# Nanobody edits against a DUF1579 domain-containing protein from Actinomycetota

Target sequence: MIRVRRPAALKRLEAFIGEWTLEATFSGAEPGRAVFEWMIDGQYLLERSTLPGAPTSVAIVSVDPSGKSYTEHYFDSRGVARVYRMTFANGDWTLLRDSPDFTPLDFWQRYRGRFSRDGKVINGAWETSADGSRWEHDFNLTYTKLDRP

Starting nanobody, numbered sequentially along the chain: DVQLVESGGGLVHPGGSLRLSCAASGRTSSVNAYGWFRQAPGKDREFVAAIQWRSGSTYYADSVQGRFTISRDNDKNSVYLQMNSLKPEDTAVYYCAAAYSWLDRDLDAGYNYWGRGTQVTVSS

All structures and changes in binding were computed rather than measured.

## Step 1: G110Y

Binder Gly110, in CDR3, only grazed target Arg78. For the G110Y variant, predicted affinity declined. The tyrosine packed against Arg78, but binder Ala109 lost its contact there and binder Leu103 lost a backbone hydrogen bond to target Gln109. The ring may have displaced the loop.

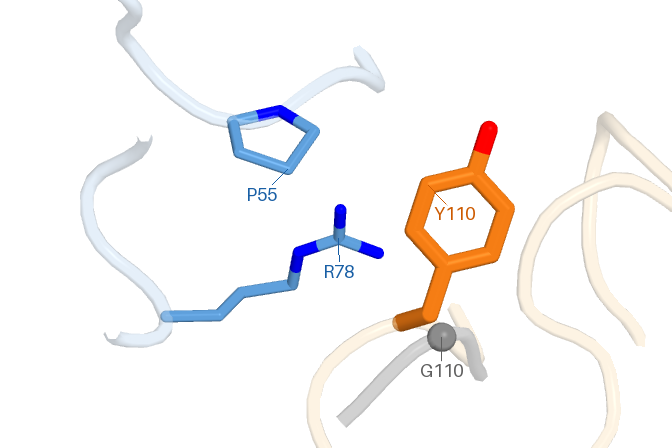
G110Y near target Pro55 and Arg78, with the old side chain gray, the new one orange and target residues blue. Here and below, any dashes link polar atoms that lie close in one sampled model; only those that persist from model to model count as bonds in the text.

## Step 2: S57I

Binder Ser57, in CDR2, hydrogen-bonded to target Glu136. The S57I variant was predicted to bind far worse. No reliable pose emerged, perhaps because isoleucine offered the carboxylate no polar partner.

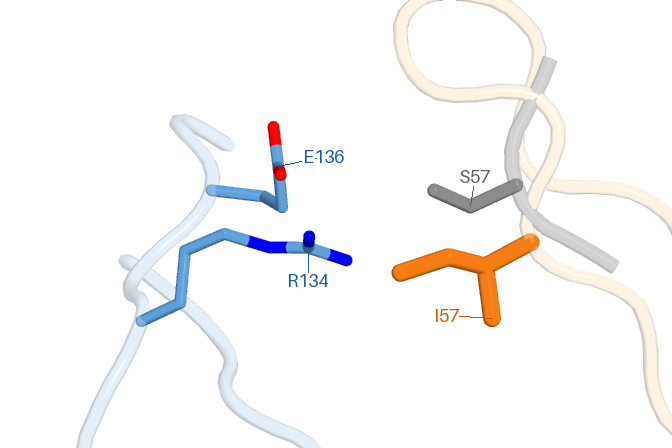
S57I beside target Arg134 and Glu136.

## Step 3: S57R/G110S

These edits again replaced binder Ser57, the partner of target Glu136, and binder Gly110, beside target Arg78. With S57R/G110S in place, the target was engaged better in the model, and this became the parent sequence.

Binder Arg57 formed a salt bridge with target Glu136 and packed on Ala130, despite the like charge of target Arg134 nearby. Binder Ser110 hydrogen-bonded to target Arg78, against which binder Asp104 and Leu107 now also packed. Either edit could explain the gain.

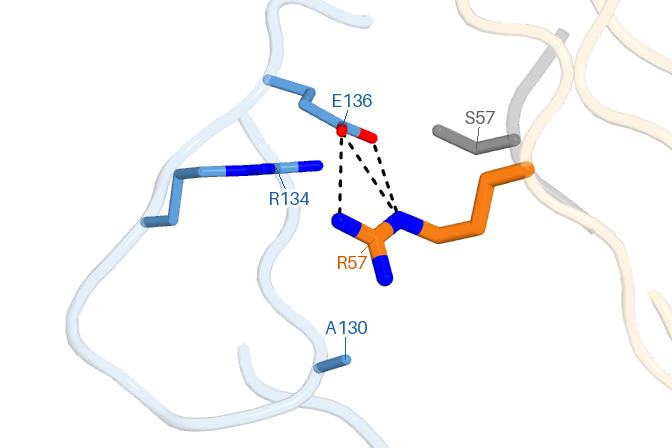
S57R with target Ala130, Arg134 and Glu136.

## Step 4: W102F

Binder Trp102, in CDR3, packed against target Thr128 and hydrogen-bonded through its backbone to target Asp138. For W102F, computed affinity fell. Phenylalanine kept the backbone bond but lost the Thr128 contact, which probably outweighed new hydrogen bonds from binder Asn32 and Gln52.

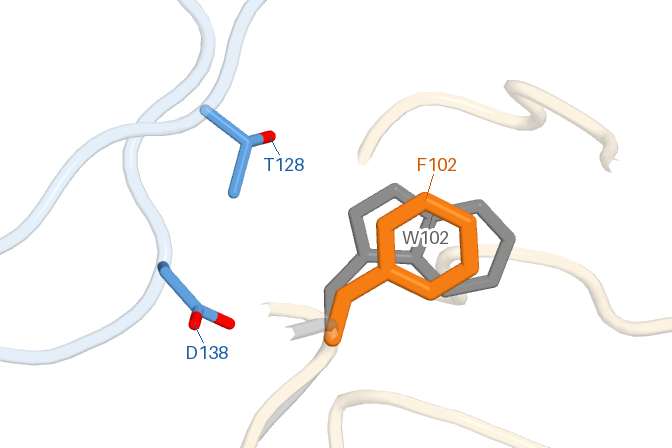
W102F with target Thr128 and Asp138.

## Step 5: R27L/S55K

Binder Arg27, in CDR1, brushed target Phe26, Ser27 and Gly28, while binder Ser55, in CDR2, brushed target Glu136. The pair was predicted to bind far worse. Binder Leu27 made no lasting contact, whereas binder Lys55 packed on Glu136 and binder Gln52 gained a hydrogen bond to it. These contacts did not explain the drop.

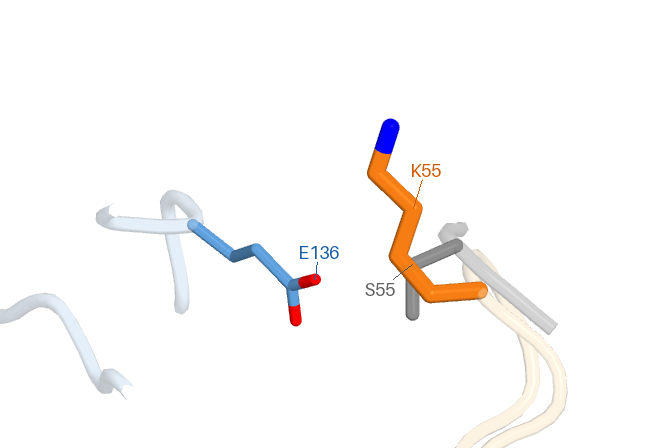
S55K beside target Glu136.

## Step 6: R54K/L103D

Binder Arg54, in CDR2, hydrogen-bonded to the backbone of target Asp138. Binder Leu103, in CDR3, packed on target Gln109 and Thr128, and its backbone bonded to Asp138. With R54K/L103D, modelled engagement was far worse than the parent's. No dependable pose was found, and this step alone could not separate the edits.

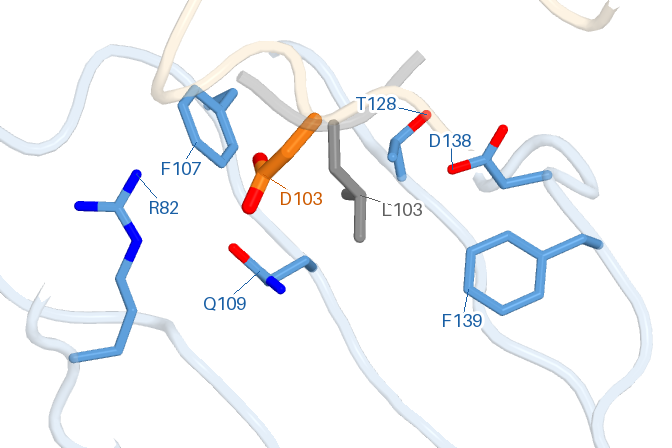
L103D, overlaid on the earlier design's pose, with target Arg82, Phe107, Gln109, Thr128, Asp138 and Phe139.

## Step 7: R105E

Binder Arg105, in CDR3, lay against target Phe107. For R105E, predicted affinity dropped steeply. The variant had no credible pose. Glutamate probably stacked poorly on the aromatic ring and may have been repelled by target Asp106.

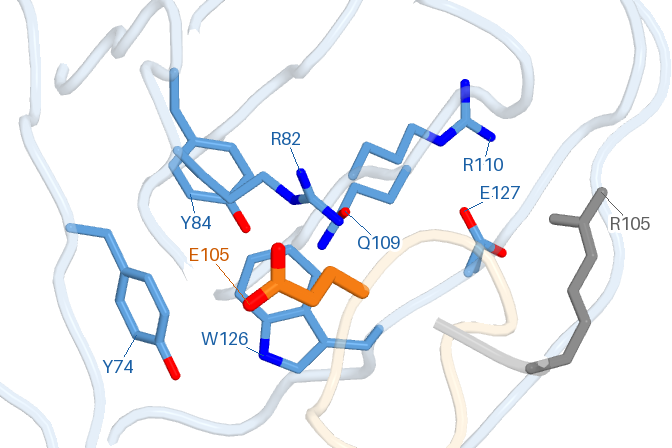
R105E, overlaid on the earlier design's pose, with target Tyr74, Arg82, Tyr84, Gln109, Arg110, Trp126 and Glu127.

## Step 8: Y100I/L103W

In CDR3, binder Tyr100 packed on target Phe26 and Gly53, and binder Leu103 on target Gln109 and Thr128. This variant was expected to bind far worse. Its placement was uncertain. Isoleucine may have given up useful ring packing, or tryptophan may have overfilled the leucine's site.

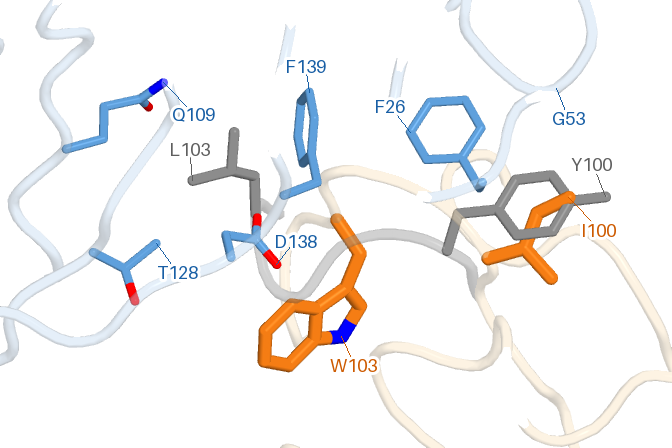
Y100I/L103W, overlaid on the earlier design's pose, with target Phe26, Gly53, Gln109, Thr128, Asp138 and Phe139.

## Step 9: L103D

Binder Leu103, which sat against target Gln109 and Thr128 and bonded to Asp138, was now changed alone. With L103D, predicted engagement was far worse than the parent's. Again no reliable pose emerged, so this edit was sufficient for a loss like that in step 6. Burying a carboxylate near target Asp138 was probably costly.

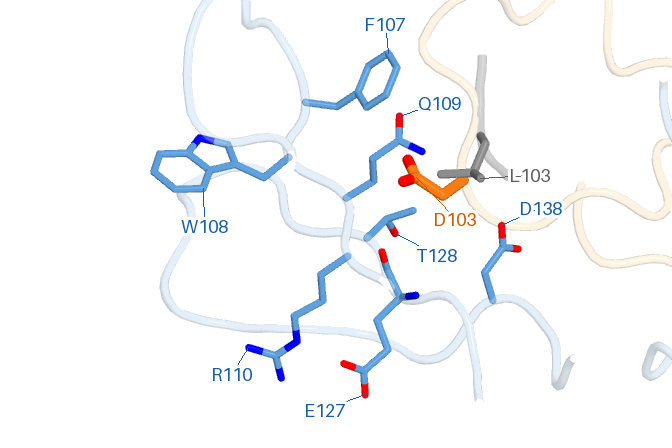
L103D, overlaid on the earlier design's pose, with target Phe107, Trp108, Gln109, Arg110, Glu127, Thr128 and Asp138.

## Step 10: N32R

Binder Asn32, in CDR1, hydrogen-bonded to target Asp138. For N32R, modelled affinity declined. Arginine packed on Asp138 and bonded to its backbone but formed no salt bridge, while binder Arg54 lost its own bond to that backbone. The longer side chain apparently competed with an existing partner.

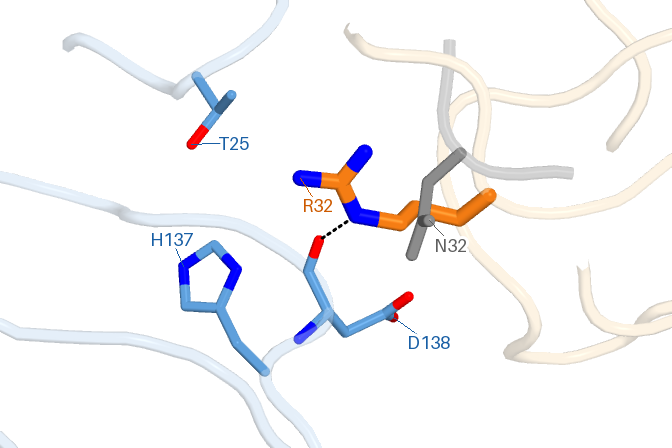
N32R with target Thr25, His137 and Asp138.

## Step 11: Q52H/S101H

Binder Gln52, in CDR2, lightly touched target Thr128, Glu136 and His137. Binder Ser101, in CDR3, hydrogen-bonded to target Asp138 and packed on Phe139. The double variant was predicted to bind far worse.

Binder His52 remained marginal. Binder His101 packed on target Phe26 and Phe139 but made no bond to Asp138, and binder Arg54 lost its bond to that residue too. Disruption around Asp138 was a plausible cause, though neither edit was tried alone.

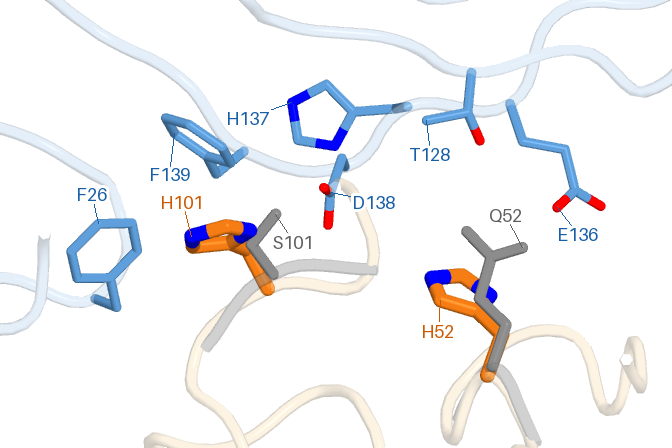
Q52H/S101H with target Phe26, Thr128, Glu136, His137, Asp138 and Phe139.

## Step 12: A99G/R105Y

In CDR3, binder Ala99 had no persistent target contact, and binder Arg105 rested on target Phe107. With A99G/R105Y, the target was engaged better in the prediction, and this became the parent sequence.

Binder Tyr105 kept the Phe107 packing and hydrogen-bonded to target Asp106. Binder Ser30, Gln52 and Tyr59 gained hydrogen bonds to target Thr25, Thr128 and Asp106, respectively, although binder Arg57 lost its salt bridge and binder Leu103 its Thr128 contact. Tyrosine seemed suited to this mixed aromatic and acidic patch, but binder Gly99, still out of contact, may have helped by relaxing the loop.

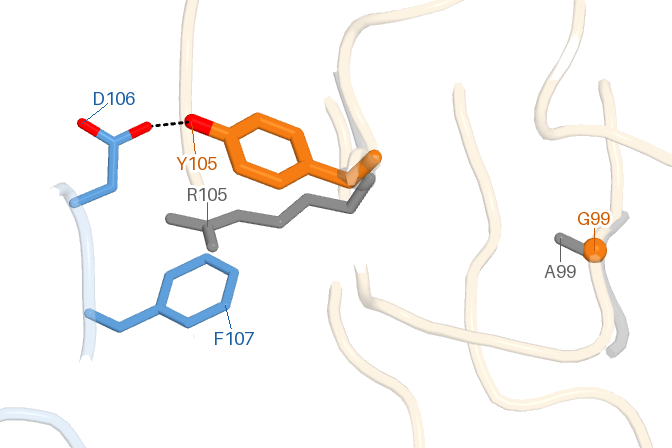
A99G/R105Y with target Asp106 and Phe107.

## Step 13: N32I/L103Y

Binder Asn32 hydrogen-bonded to target Asp138, and binder Leu103 now packed on target Gln109 and Trp126. For N32I/L103Y, computed affinity fell sharply. No trustworthy pose remained. Isoleucine could not supply the hydrogen bond and tyrosine may have been too bulky, so either could have been responsible.

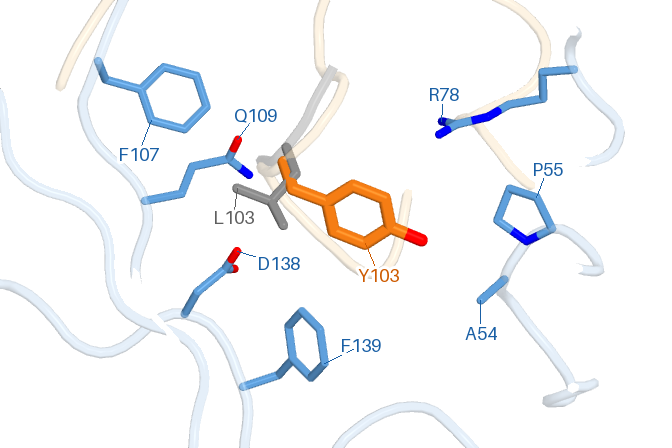
L103Y with target Ala54, Pro55, Arg78, Phe107, Gln109, Asp138 and Phe139.

## Step 14: W102F

In the current parent, binder Trp102 packed on target Phe107 as well as Thr128, with its backbone bonded to Asp138. This time W102F was predicted to bind better, and it became the parent sequence.

Phenylalanine retained the Phe107 packing and the backbone bond. It lost Thr128, as in step 4, and binder Tyr59 lost a bond to the backbone of target Asp106, so the contacts did not fully explain the gain. The reversal suggested that A99G/R105Y had reshaped the site, giving the smaller ring an aromatic partner.

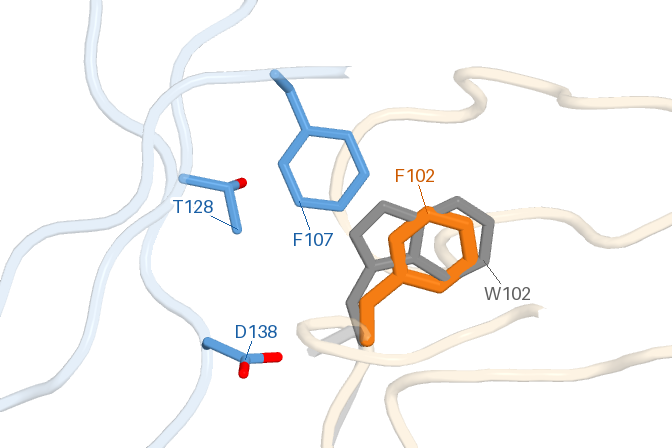
W102F with target Phe107, Thr128 and Asp138.

## Step 15: Y100R/F102S

Binder Tyr100 packed on target Phe26 and Gly53, and binder Phe102 on target Phe107. With Y100R/F102S, modelled engagement was far worse than the parent's. Arginine kept Phe26 but lost Gly53, and serine kept only the backbone bond to target Asp138. Reduced aromatic packing was the likely cause, with each edit's share unknown.

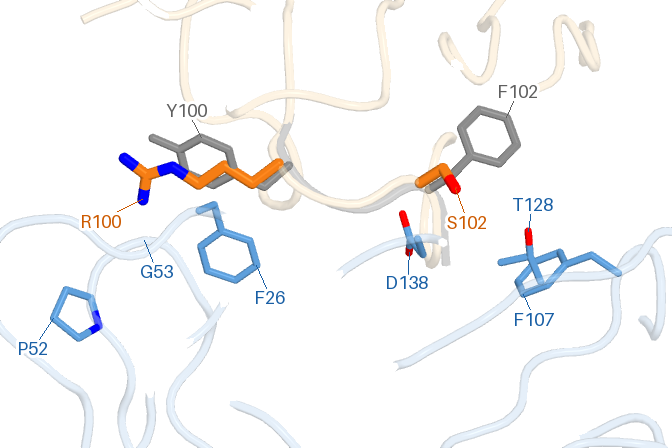
Y100R/F102S with target Phe26, Pro52, Gly53, Phe107, Thr128 and Asp138.

## The design carrying S57R/A99G/W102F/R105Y/G110S

The step 14 design was the best overall, predicted to bind far better than the start through a confidently modelled interface.

Final sequence: DVQLVESGGGLVHPGGSLRLSCAASGRTSSVNAYGWFRQAPGKDREFVAAIQWRSGRTYYADSVQGRFTISRDNDKNSVYLQMNSLKPEDTAVYYCAAGYSFLDYDLDASYNYWGRGTQVTVSS

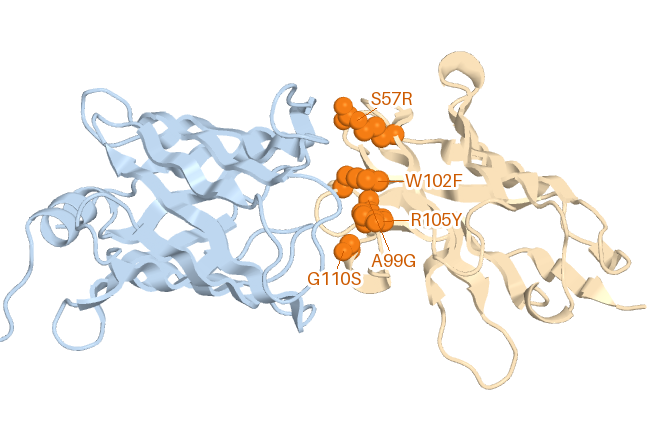
The final complex, with the target pale blue, the binder pale orange and side chains that differ from the start as orange spheres.

## What the predictions favored

Target Asp138 was the polar hub, held by binder Asn32, Ser101, Arg54 and the backbone of residue 102. The predictions favored keeping compact hydrogen-bonding side chains at 32 and 101. Beside them, binder Leu103 fitted against target Gln109 and Trp126. Aspartate there was strongly disfavored, as were both paired edits that introduced a large ring.

The favored design set aromatic rings against the target's phenylalanines: binder Tyr100 on target Phe26, and binder Tyr59, Phe102 and Tyr105 on target Phe107. Phenylalanine at 102 was preferred only after A99G/R105Y, and glutamate at 105 was one to avoid.

Target Arg78 and Arg82 paired with binder Asp104, which was never varied. At nearby binder position 110, the best design carried a small hydrogen-bonding serine, whereas tyrosine was disfavored. Binder position 57, near target Glu136, accepted serine or arginine but not isoleucine. Overall, the predictions favored preserving the bonds around Asp138 and the packing of Leu103 over adding bulk.